# Design review: a minibinder for an antibiotic biosynthesis monooxygenase

The target is an antibiotic biosynthesis monooxygenase from unclassified Syntrophaceae.

Target sequence: MIRVMIERHCQPGKEKQLRDLLLELRSVGMRQHGYITGETLREAENPSVFMVISTWITLEAWKVWQTSRQRLVVEEMIDCLLTETREVRVFVEDSEA

Starting binder sequence: GRELSAEERENLEEARAFGRLARIVLRILREKLGDDEELEAFFDRTPEDPEEFRRFLRRAGRFLREIDEDPDEKREEFRRFLRER

In silico complex, binder last:
């Protein structure tokens, strides 16, 4: 399993709109093959900072979603509400050989 | 037939997702433009071409990013774009 963490910095006053688009993004993403779960968090001291943590069966499943037409269309709108480019980090379980 | 293939079901879900996104975008644009007849007319005819819809989204996104800098000018520019479509 892998975890994907996406940090987004929302333009002040546009948090409701960003939340609506993030809900749509999850609605589309949760139907994708390999999706397990997701959650949306706000930074406690900087509530314009959003963190989405999703869990996928495999890196390949994430890559298929990452390049999907459905995701790209929603992400284009989301990006227009941000003050900077979203940050994407992908983590694998710390398991040894 | 009455049964849809896996690919046909996926295509139908994708079309429904575009419809949901269009409604969200319309709500956001109304908040910034107010009631605008050309905006409503655009969404009444619903773009069938995904590439045309994506081009619209990019223009709408630029408007949303820039409107707070010069609201009156940016609204007029976006309304002009809507008329020229």
């Amino acid at each position: 399993m892998i975890r994907v963490m996406i940090e987004r910095h929302c333009q002040p006053g546009k948090e409701k709109q960003l939340r609506d688009l993030l809900l749509e993004l999850r609605s589309v993403g949760m139907r994708q093959h390999g999706y397990i779960t997701g959650e949306t968090l706000r930074e406690a001291e900087n509530p314009s900072v959003f963190m989405v943590i999703s869990t996928w069966i495999t890196l390949e499943a994430w890559k298929v979603w990452q390049t999907s037409r459905q995701r790209l269309v929603v992400e284009e709108m989301i990006d227009c509400l941000l003050t900077e480019t979203r940050e994407v980090r992908v983590f694998v379980e710390d398991s040894e050989a | 037939g009455r049964e849809l293939s896996a690919e046909e079901r996926e295509n139908l879900e994708e079309a429904r997702a575009f419809g949901r996104l269009a409604r969200i975008v319309l709500r956001i644009l109304r908040e910034k433009l107010g009631d605008d007849e050309e905006l409503e007319a655009f969404f009444d005819r619903t773009p069938e071409d995904p590439e045309e819809f994506r081009r619209f989204l990019r223009r709408a996104g630029r408007f949303l990013r820039e409107i707070d800098e010069d609201p009156d000018e940016k609204r007029e520019e976006f309304r002009r774009f809507l008329r020229e479509r």

Every structure and binding outcome here comes from computation, and none has been measured.

## The middle of helix 1 and its surroundings

The first candidate makes the binder changes E13->S, E14->T and L21->Q, all on helix 1. The two glutamates form salt bridges with target R31 and R69 respectively, and the leucine rests on target V73 and V74. Given these changes, the model expects greatly diminished binding, so the starting design remains the running best. No reliable bound pose emerges. Losing the charge pairs and putting a polar amide against the valines could both contribute.

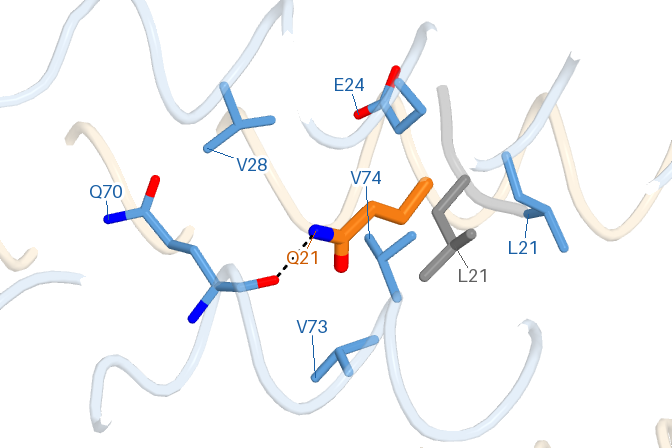
Binder change L21->Q beside target L21, V73 and V74, with the old side chain in gray, the new one in orange and target residues in blue. These views use one predicted model apiece and draw its polar contacts as dashes; the text goes by what most predictions agree on, which may be fewer bonds.

The next candidate pairs V25->I with R62->L. Binder V25 lies against target M77, while binder R62, on helix 3, has no lasting contact. This variant's predicted binding roughly parallels the running best, and neither change is kept. The isoleucine still meets target M77 and the leucine finds no partner, so an extra methyl group at position 25 seems tolerated without adding much.

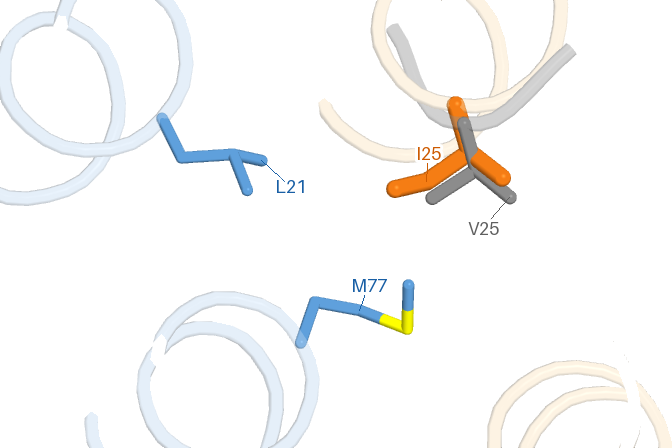
Binder change V25->I, shown with target L21 and M77.

Another candidate combines V25->Y, at the same contact with target M77, with D68->E, at a position with no stable partner. This binder is predicted to bind far more weakly than the running best. The model cannot place it with confidence. Since isoleucine fits at position 25, a plausible reading is that tyrosine is too large or too polar there, though D68->E is not tested separately.

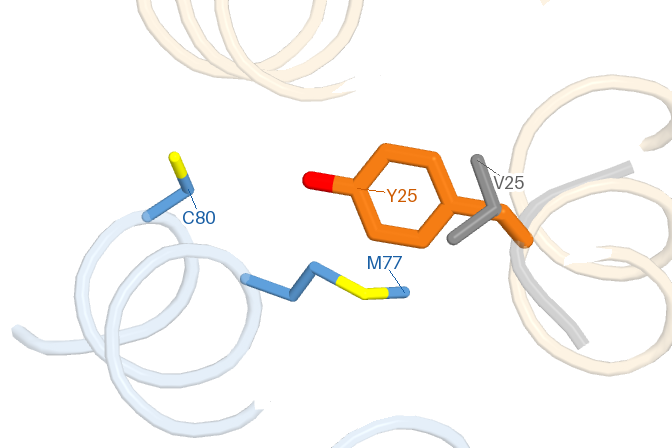
Binder change V25->Y, shown with target M77 and C80.

I24->E and R65->D come next. Binder I24 sits against target D20, L21 and E24, while binder R65 lies on target C80 and hydrogen-bonds to the backbone of target D79. The variant's predicted grip is far looser than before, and its pose is uncertain. Each change brings a carboxylate near acidic target residues, so repulsion is a likely cause, along with the loss of the isoleucine's nonpolar surface.

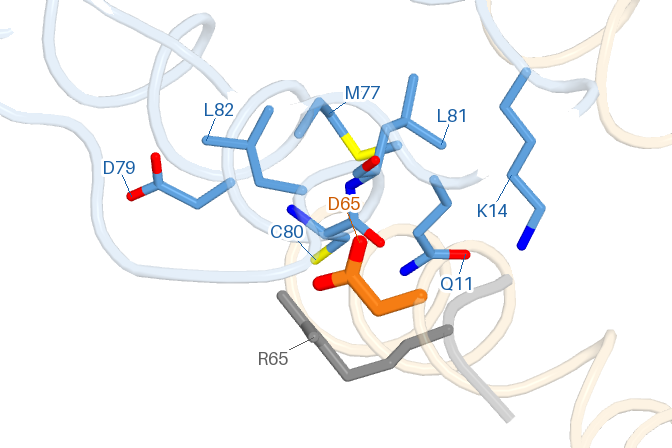
Binder change R65->D, laid onto the earlier design's pose near target K14, D79 and C80.

The following candidate carries L21->F and K32->L. Binder L21 touches target V73 and V74, and binder K32 has no consistent contact. With this pair, the model expects greatly improved binding, and the candidate becomes the running best. Binder F21 keeps both valines and also reaches target L21, E24 and M77, while binder L32 settles against target K14. Elsewhere, binder V25 loses its contact with target M77, and binder E31 comes near target K16 and D20. The ring probably fills the hydrophobic patch more completely, but the gain belongs to the two changes together.

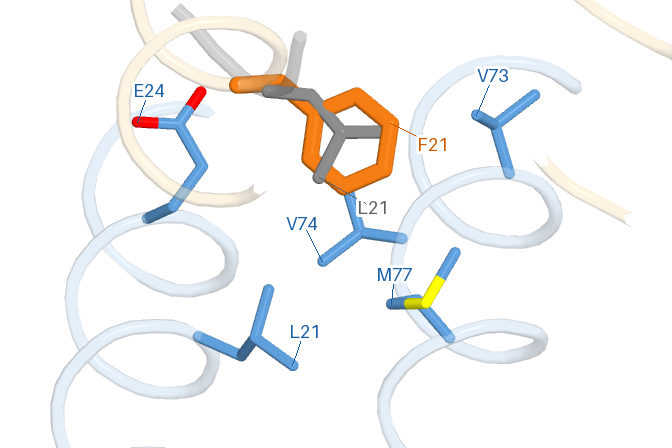
Binder change L21->F among target L21, E24, V73, V74 and M77.

## Around target E24, S27 and V28

On the design with F21 and L32, a candidate adds A17->S, R20->Q and R55->E. Binder A17 grazes target E24 and V28. Binder R20 forms a salt bridge with target E24 and a hydrogen bond with target S27, and binder R55 has no regular partner. In prediction, this variant underperforms the running best by a wide margin. It has no dependable pose, but the loss of the charge pair at position 20 is a reasonable suspect.

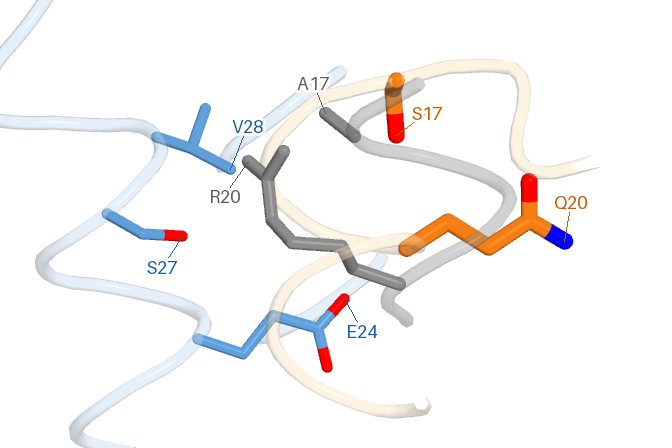
Binder changes R20->Q and A17->S, shown with target E24, S27 and V28.

R20->Q then appears with T46->V, changing the arginine that holds target E24 and S27 and a loop residue with no sustained contact. This binder is expected to bind more weakly than the running best. Binder Q20 still leans on target E24, but the salt bridge and hydrogen bond are gone. Binder E13 also lets go of target R31, and binder L32 of target K14. A shorter, neutral side chain apparently cannot anchor the helix as arginine does.

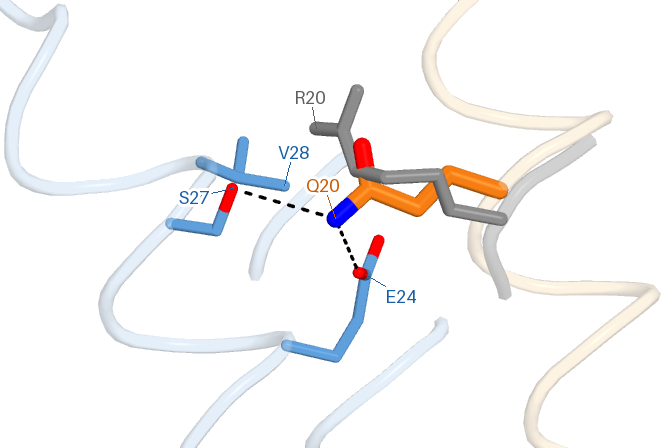
Binder change R20->Q beside target E24, S27 and V28.

The next candidate combines A17->S, I67->M and K74->R. Binder A17 lightly touches target E24 and V28, binder I67 just reaches target K14, and binder K74, on helix 4, has no persistent contact. The modelled grip is much looser than before. The serine adds only a faint contact with target Q70. The methionine lies against target K14, which binder L32 no longer does, while binder F21 loses target E24 and binder L64 loses target M77. These scattered losses suggest a shift in how the binder sits.

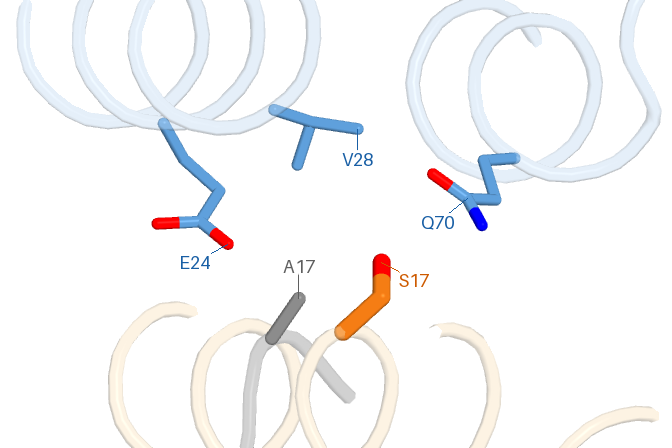
Binder change A17->S, shown with target E24, V28 and Q70.

A17->S and R20->Q are then tested as a pair, altering the light contact with target V28 and the polar bonds to target E24 and S27. Given just these two, the model expects sharply diminished binding and finds no convincing pose. R55->E is therefore not needed for a large drop. The result is also poorer than R20->Q with T46->V, which suggests that the serine has a cost of its own.

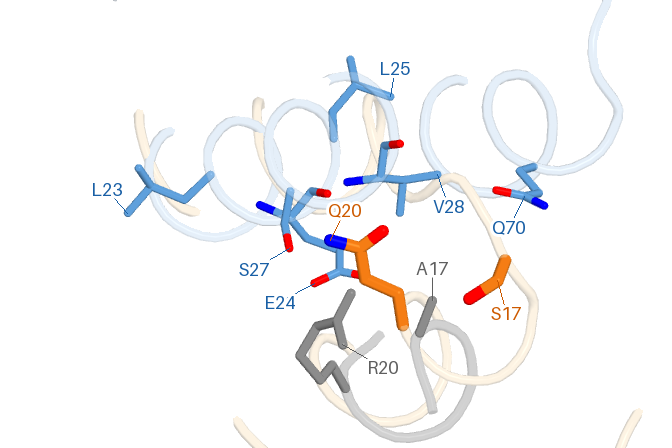
Binder changes R20->Q and A17->S, laid onto the earlier design's pose near target E24, S27, V28 and Q70.

## Helix 3 and the adjoining face of helix 1

Another candidate makes I24->M, R27->N and L64->V. Binder I24 covers target D20, L21 and E24. Binder R27 pairs with target D20 but sits near the like charge of target K16, and binder L64 rests on target M77, C80 and L81. The variant's computed binding underperforms the running best. The methionine keeps the isoleucine's partners, the asparagine has none, and the valine touches target K14 and L81 but not M77 or C80. The shorter reach at position 64 may matter, as may binder F21 losing target E24.

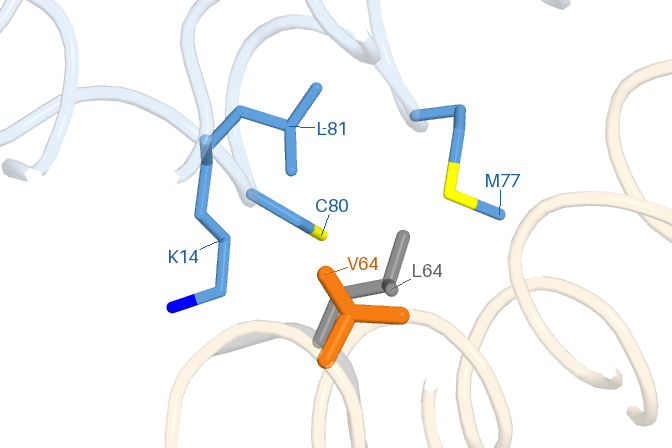
Binder change L64->V among target K14, M77, C80 and L81.

D44->E, A60->N and R65->D follow. Of the original binder residues, only R65 has a regular contact, against target C80. This binder is predicted to bind much more weakly than the running best, with no trustworthy pose. Both candidates carrying R65->D fare badly, consistent with an acid being unwelcome near target D79, although neither isolates the change.

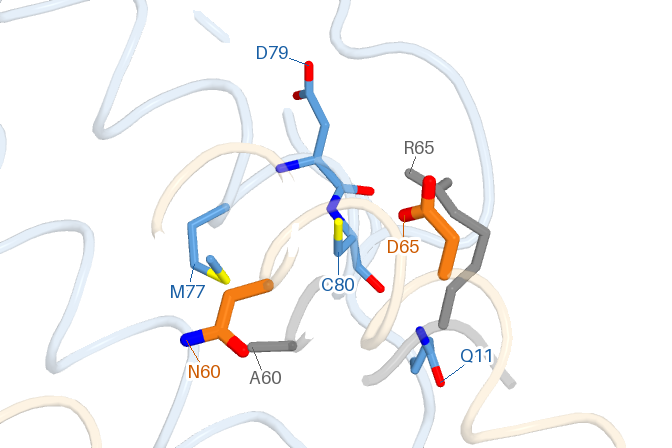
Binder changes R65->D and A60->N, laid onto the earlier design's pose near target Q11, M77, D79 and C80.

The next set is R27->Q, G61->L and I67->Q. Binder R27 bridges to target D20, binder G61 skims target M77 and C80, and binder I67 brushes target K14. The expected grip is far looser than before, and the bound arrangement is unresolved. One possibility is that glycine lets helix 3 approach closely, leaving no room for leucine.

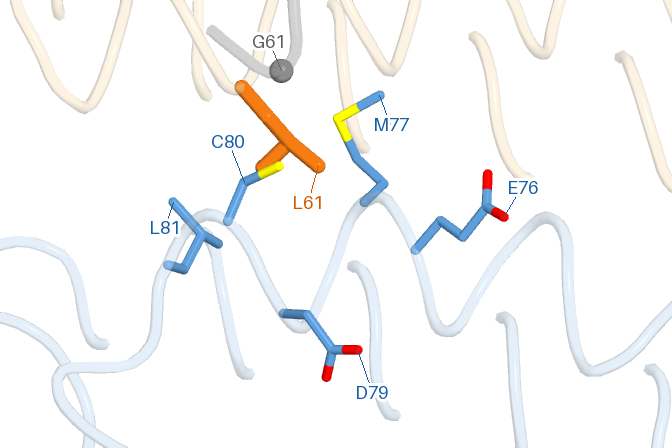
Binder change G61->L, laid onto the earlier design's pose near target E76, M77, C80 and L81.

A17->S and I67->M return without K74->R, replacing residues that only graze target E24 and V28, and target K14, respectively. For this pair, the model expects diminished binding. The serine makes only faint contacts, now including target R31 and Q70, and binder M67 again meets target K14 while binder L32 loses it. The two side chains may compete for that lysine. The drop is smaller than with K74->R present, a difference that no contact at position 74 explains.

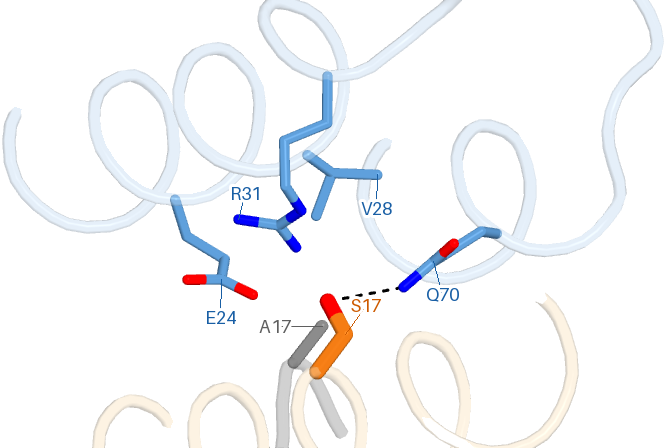
Binder change A17->S beside target E24, V28, R31 and Q70.

A further candidate pairs E14->R with L57->E. Binder E14 has only a glancing contact with target Q70, whereas binder L57 lies on target M77. The variant's predicted binding falls far short of the running best, and no clear pose is found. Placing a carboxylate against the nonpolar methionine is the likelier problem, since burying a charge without a partner is costly.

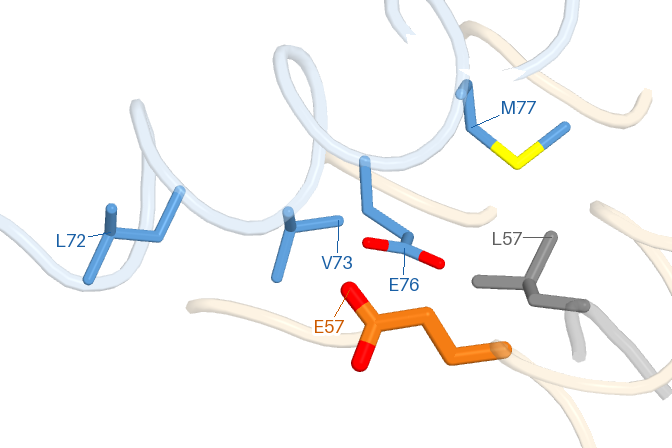
Binder change L57->E, shown with target L72, V73, E76 and M77.

## Along helix 1, from target Q70 to target Q17

The next candidate combines F21->I, L32->E and L57->A. Binder F21 spans target L21, E24, V73, V74 and M77, binder L32 touches target K14, and binder L57 touches target M77. This binder is predicted to bind about as strongly as the running best and is not carried forward. The isoleucine meets target V28, Q70 and V74, the glutamate grazes target Q17, and the alanine sits on target V73 and M77. Binder A17 now presses on target V28 and Q70, and binder F18 on target R69, while binder R20 loses its hydrogen bond to target S27. Smaller nonpolar residues seem to let the binder settle differently, with new contacts offsetting the lost ones.

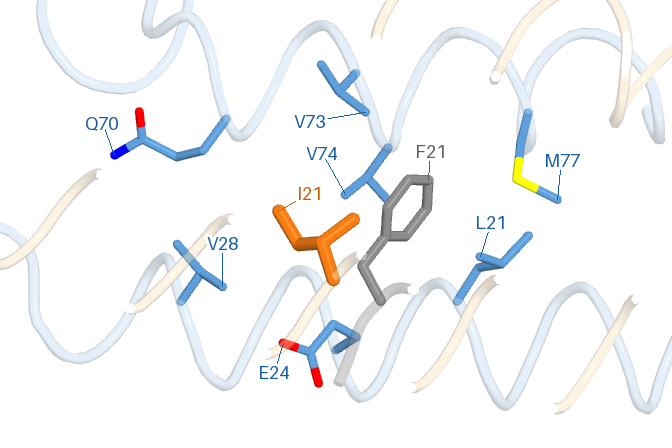
Binder change F21->I among target L21, V28, Q70, V73, V74 and M77.

E14->R, R27->L and L32->F are then made together. Binder E14 skims target Q70, binder R27 lies near target K16 while bridging to target D20, and binder L32 rests on target K14. The variant's predicted grip is tighter than before, and it becomes the running best. Binder R14 now lies against target Q70, and binder F32 covers target K14 and Q17. Binder L27 has no lasting contact, so the salt bridge to target D20 appears dispensable here. Binder L64 gains a backbone hydrogen bond to target K14, and binder E31 gives up its salt bridge with target K16 but also leaves the like charge of target D20. Broader packing and less charge crowding may both help, and no single change can take the credit.

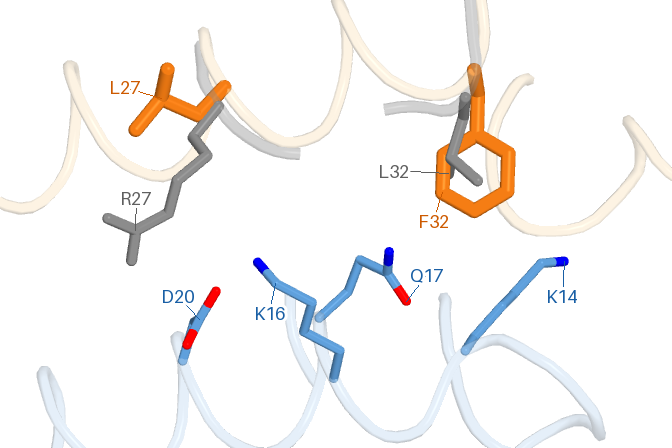
Binder changes L32->F and R27->L, shown with target K14, K16, Q17 and D20.

From this design, a candidate makes F21->L and E31->A. Binder F21 contacts target L21, V73, V74 and M77, and binder E31 hydrogen-bonds to target Q17. Given both changes, the model expects greatly diminished binding and offers no reliable pose. Leucine probably covers less of the patch, as it does in the starting design, and alanine's side chain cannot make the hydrogen bond. Their shares of the loss are unknown.

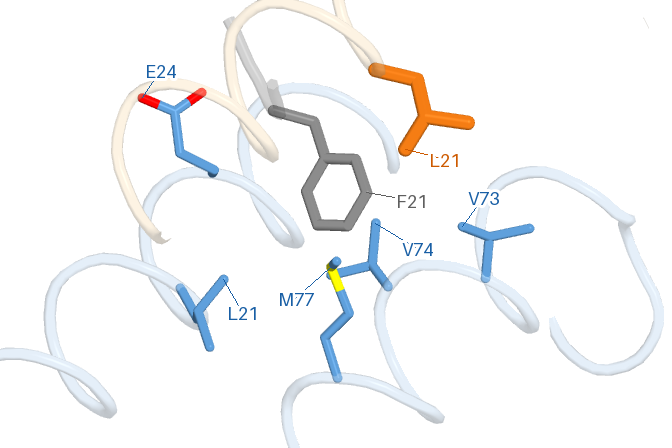
Binder change F21->L among target L21, E24, V73, V74 and M77.

Another candidate carries R20->Y, R62->G and I67->N. Binder R20 holds target E24 and S27, while binder R62 and I67 only brush target C80 and K14 respectively. Its modelled binding greatly underperforms the running best, and its placement is uncertain. Like glutamine, tyrosine lacks the charge to pair with target E24. The glycine may also destabilize helix 3.

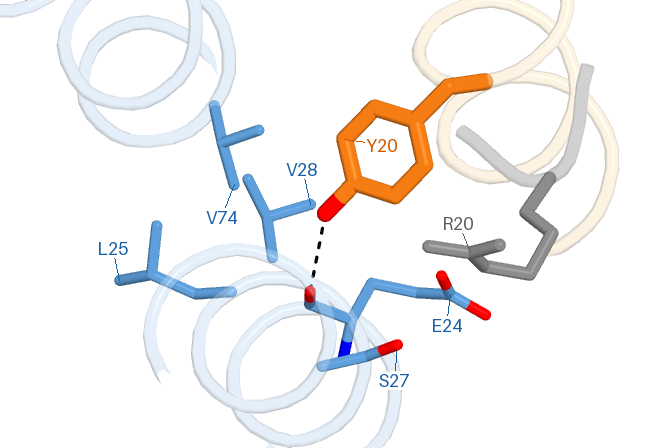
Binder change R20->Y beside target E24, S27 and V28.

R14->E, F32->Y and R55->E come next. Binder R14 lies on target Q70, binder F32 covers target K14 and Q17, and binder R55 has no stable partner. This binder is computed to bind far more weakly than the running best. Binder E14 forms a salt bridge with target R69, and binder Y32 trades the ring's packing for a hydrogen bond to target Q17. Meanwhile, binder E13 loses its salt bridge with target R31, and binder R20 loses its packing against target E24 and its bond to target S27. The new polar contacts may draw helix 1 out of a better position, and an effect of R55->E cannot be excluded.

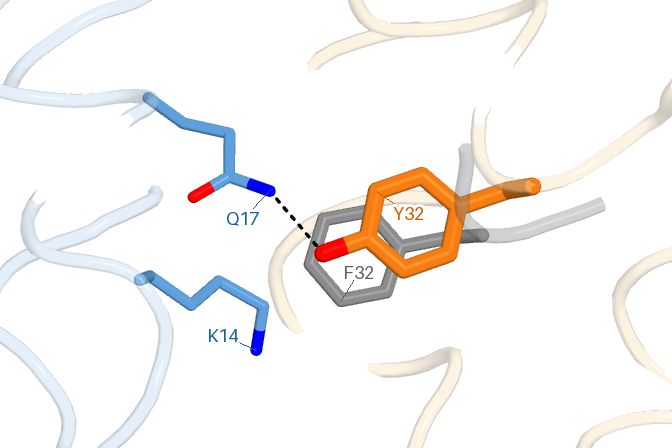
Binder change F32->Y, shown with target K14 and Q17.

## The interface as a whole

The best design overall differs from the start by E14->R, L21->F, R27->L and K32->F. It is predicted to bind far better than the starting design, and its interface is modelled with confidence.

Final binder sequence: GRELSAEERENLERARAFGRFARIVLLILREFLGDDEELEAFFDRTPEDPEEFRRFLRRAGRFLREIDEDPDEKREEFRRFLRER

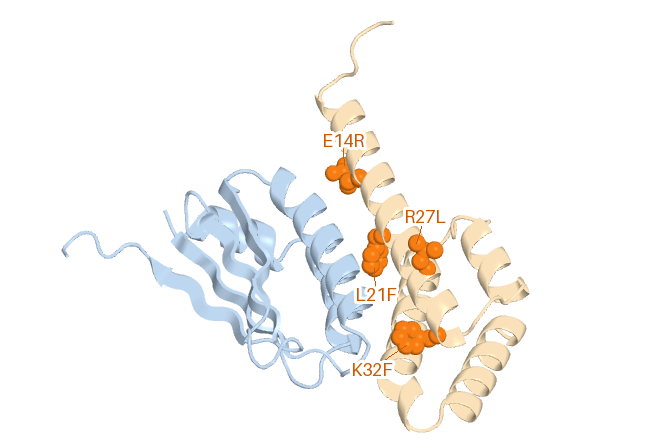
The whole final complex, with the target in pale blue, the binder in pale orange and the side chains that differ from the start as orange spheres.

The predictions favor a nonpolar center over target L21, V73, V74, M77 and L81, supplied by binder F21, I24, V25, I28, L57 and L64. Phenylalanine at position 21 spans much of this patch, although isoleucine does about as well in one combination with alanine at 57 and glutamate at 32. At the edge, both improvements include a nonpolar residue at binder position 32 against target K14, with phenylalanine also reaching target Q17.

Around that center, the predictions favor matched polar partners. The best supported is binder R20 with target E24 and S27, since every candidate that replaces it loses ground. The final design also pairs binder E13 with target R31, binder R14 with target Q70, binder E31 with target Q17, binder R54 with target E76, and binder D68 with target K14, while binder R65 lies on target C80.

The predictions disfavor candidates with acids at binder positions 24, 57 or 65, polar replacements at 17 or 21, tyrosine at 25 or 32, or a bulky residue at 61. Each of these appears only alongside other changes, so the cautions are inferences. A new salt bridge or hydrogen bond is no assurance of better predicted binding when existing packing is lost with it.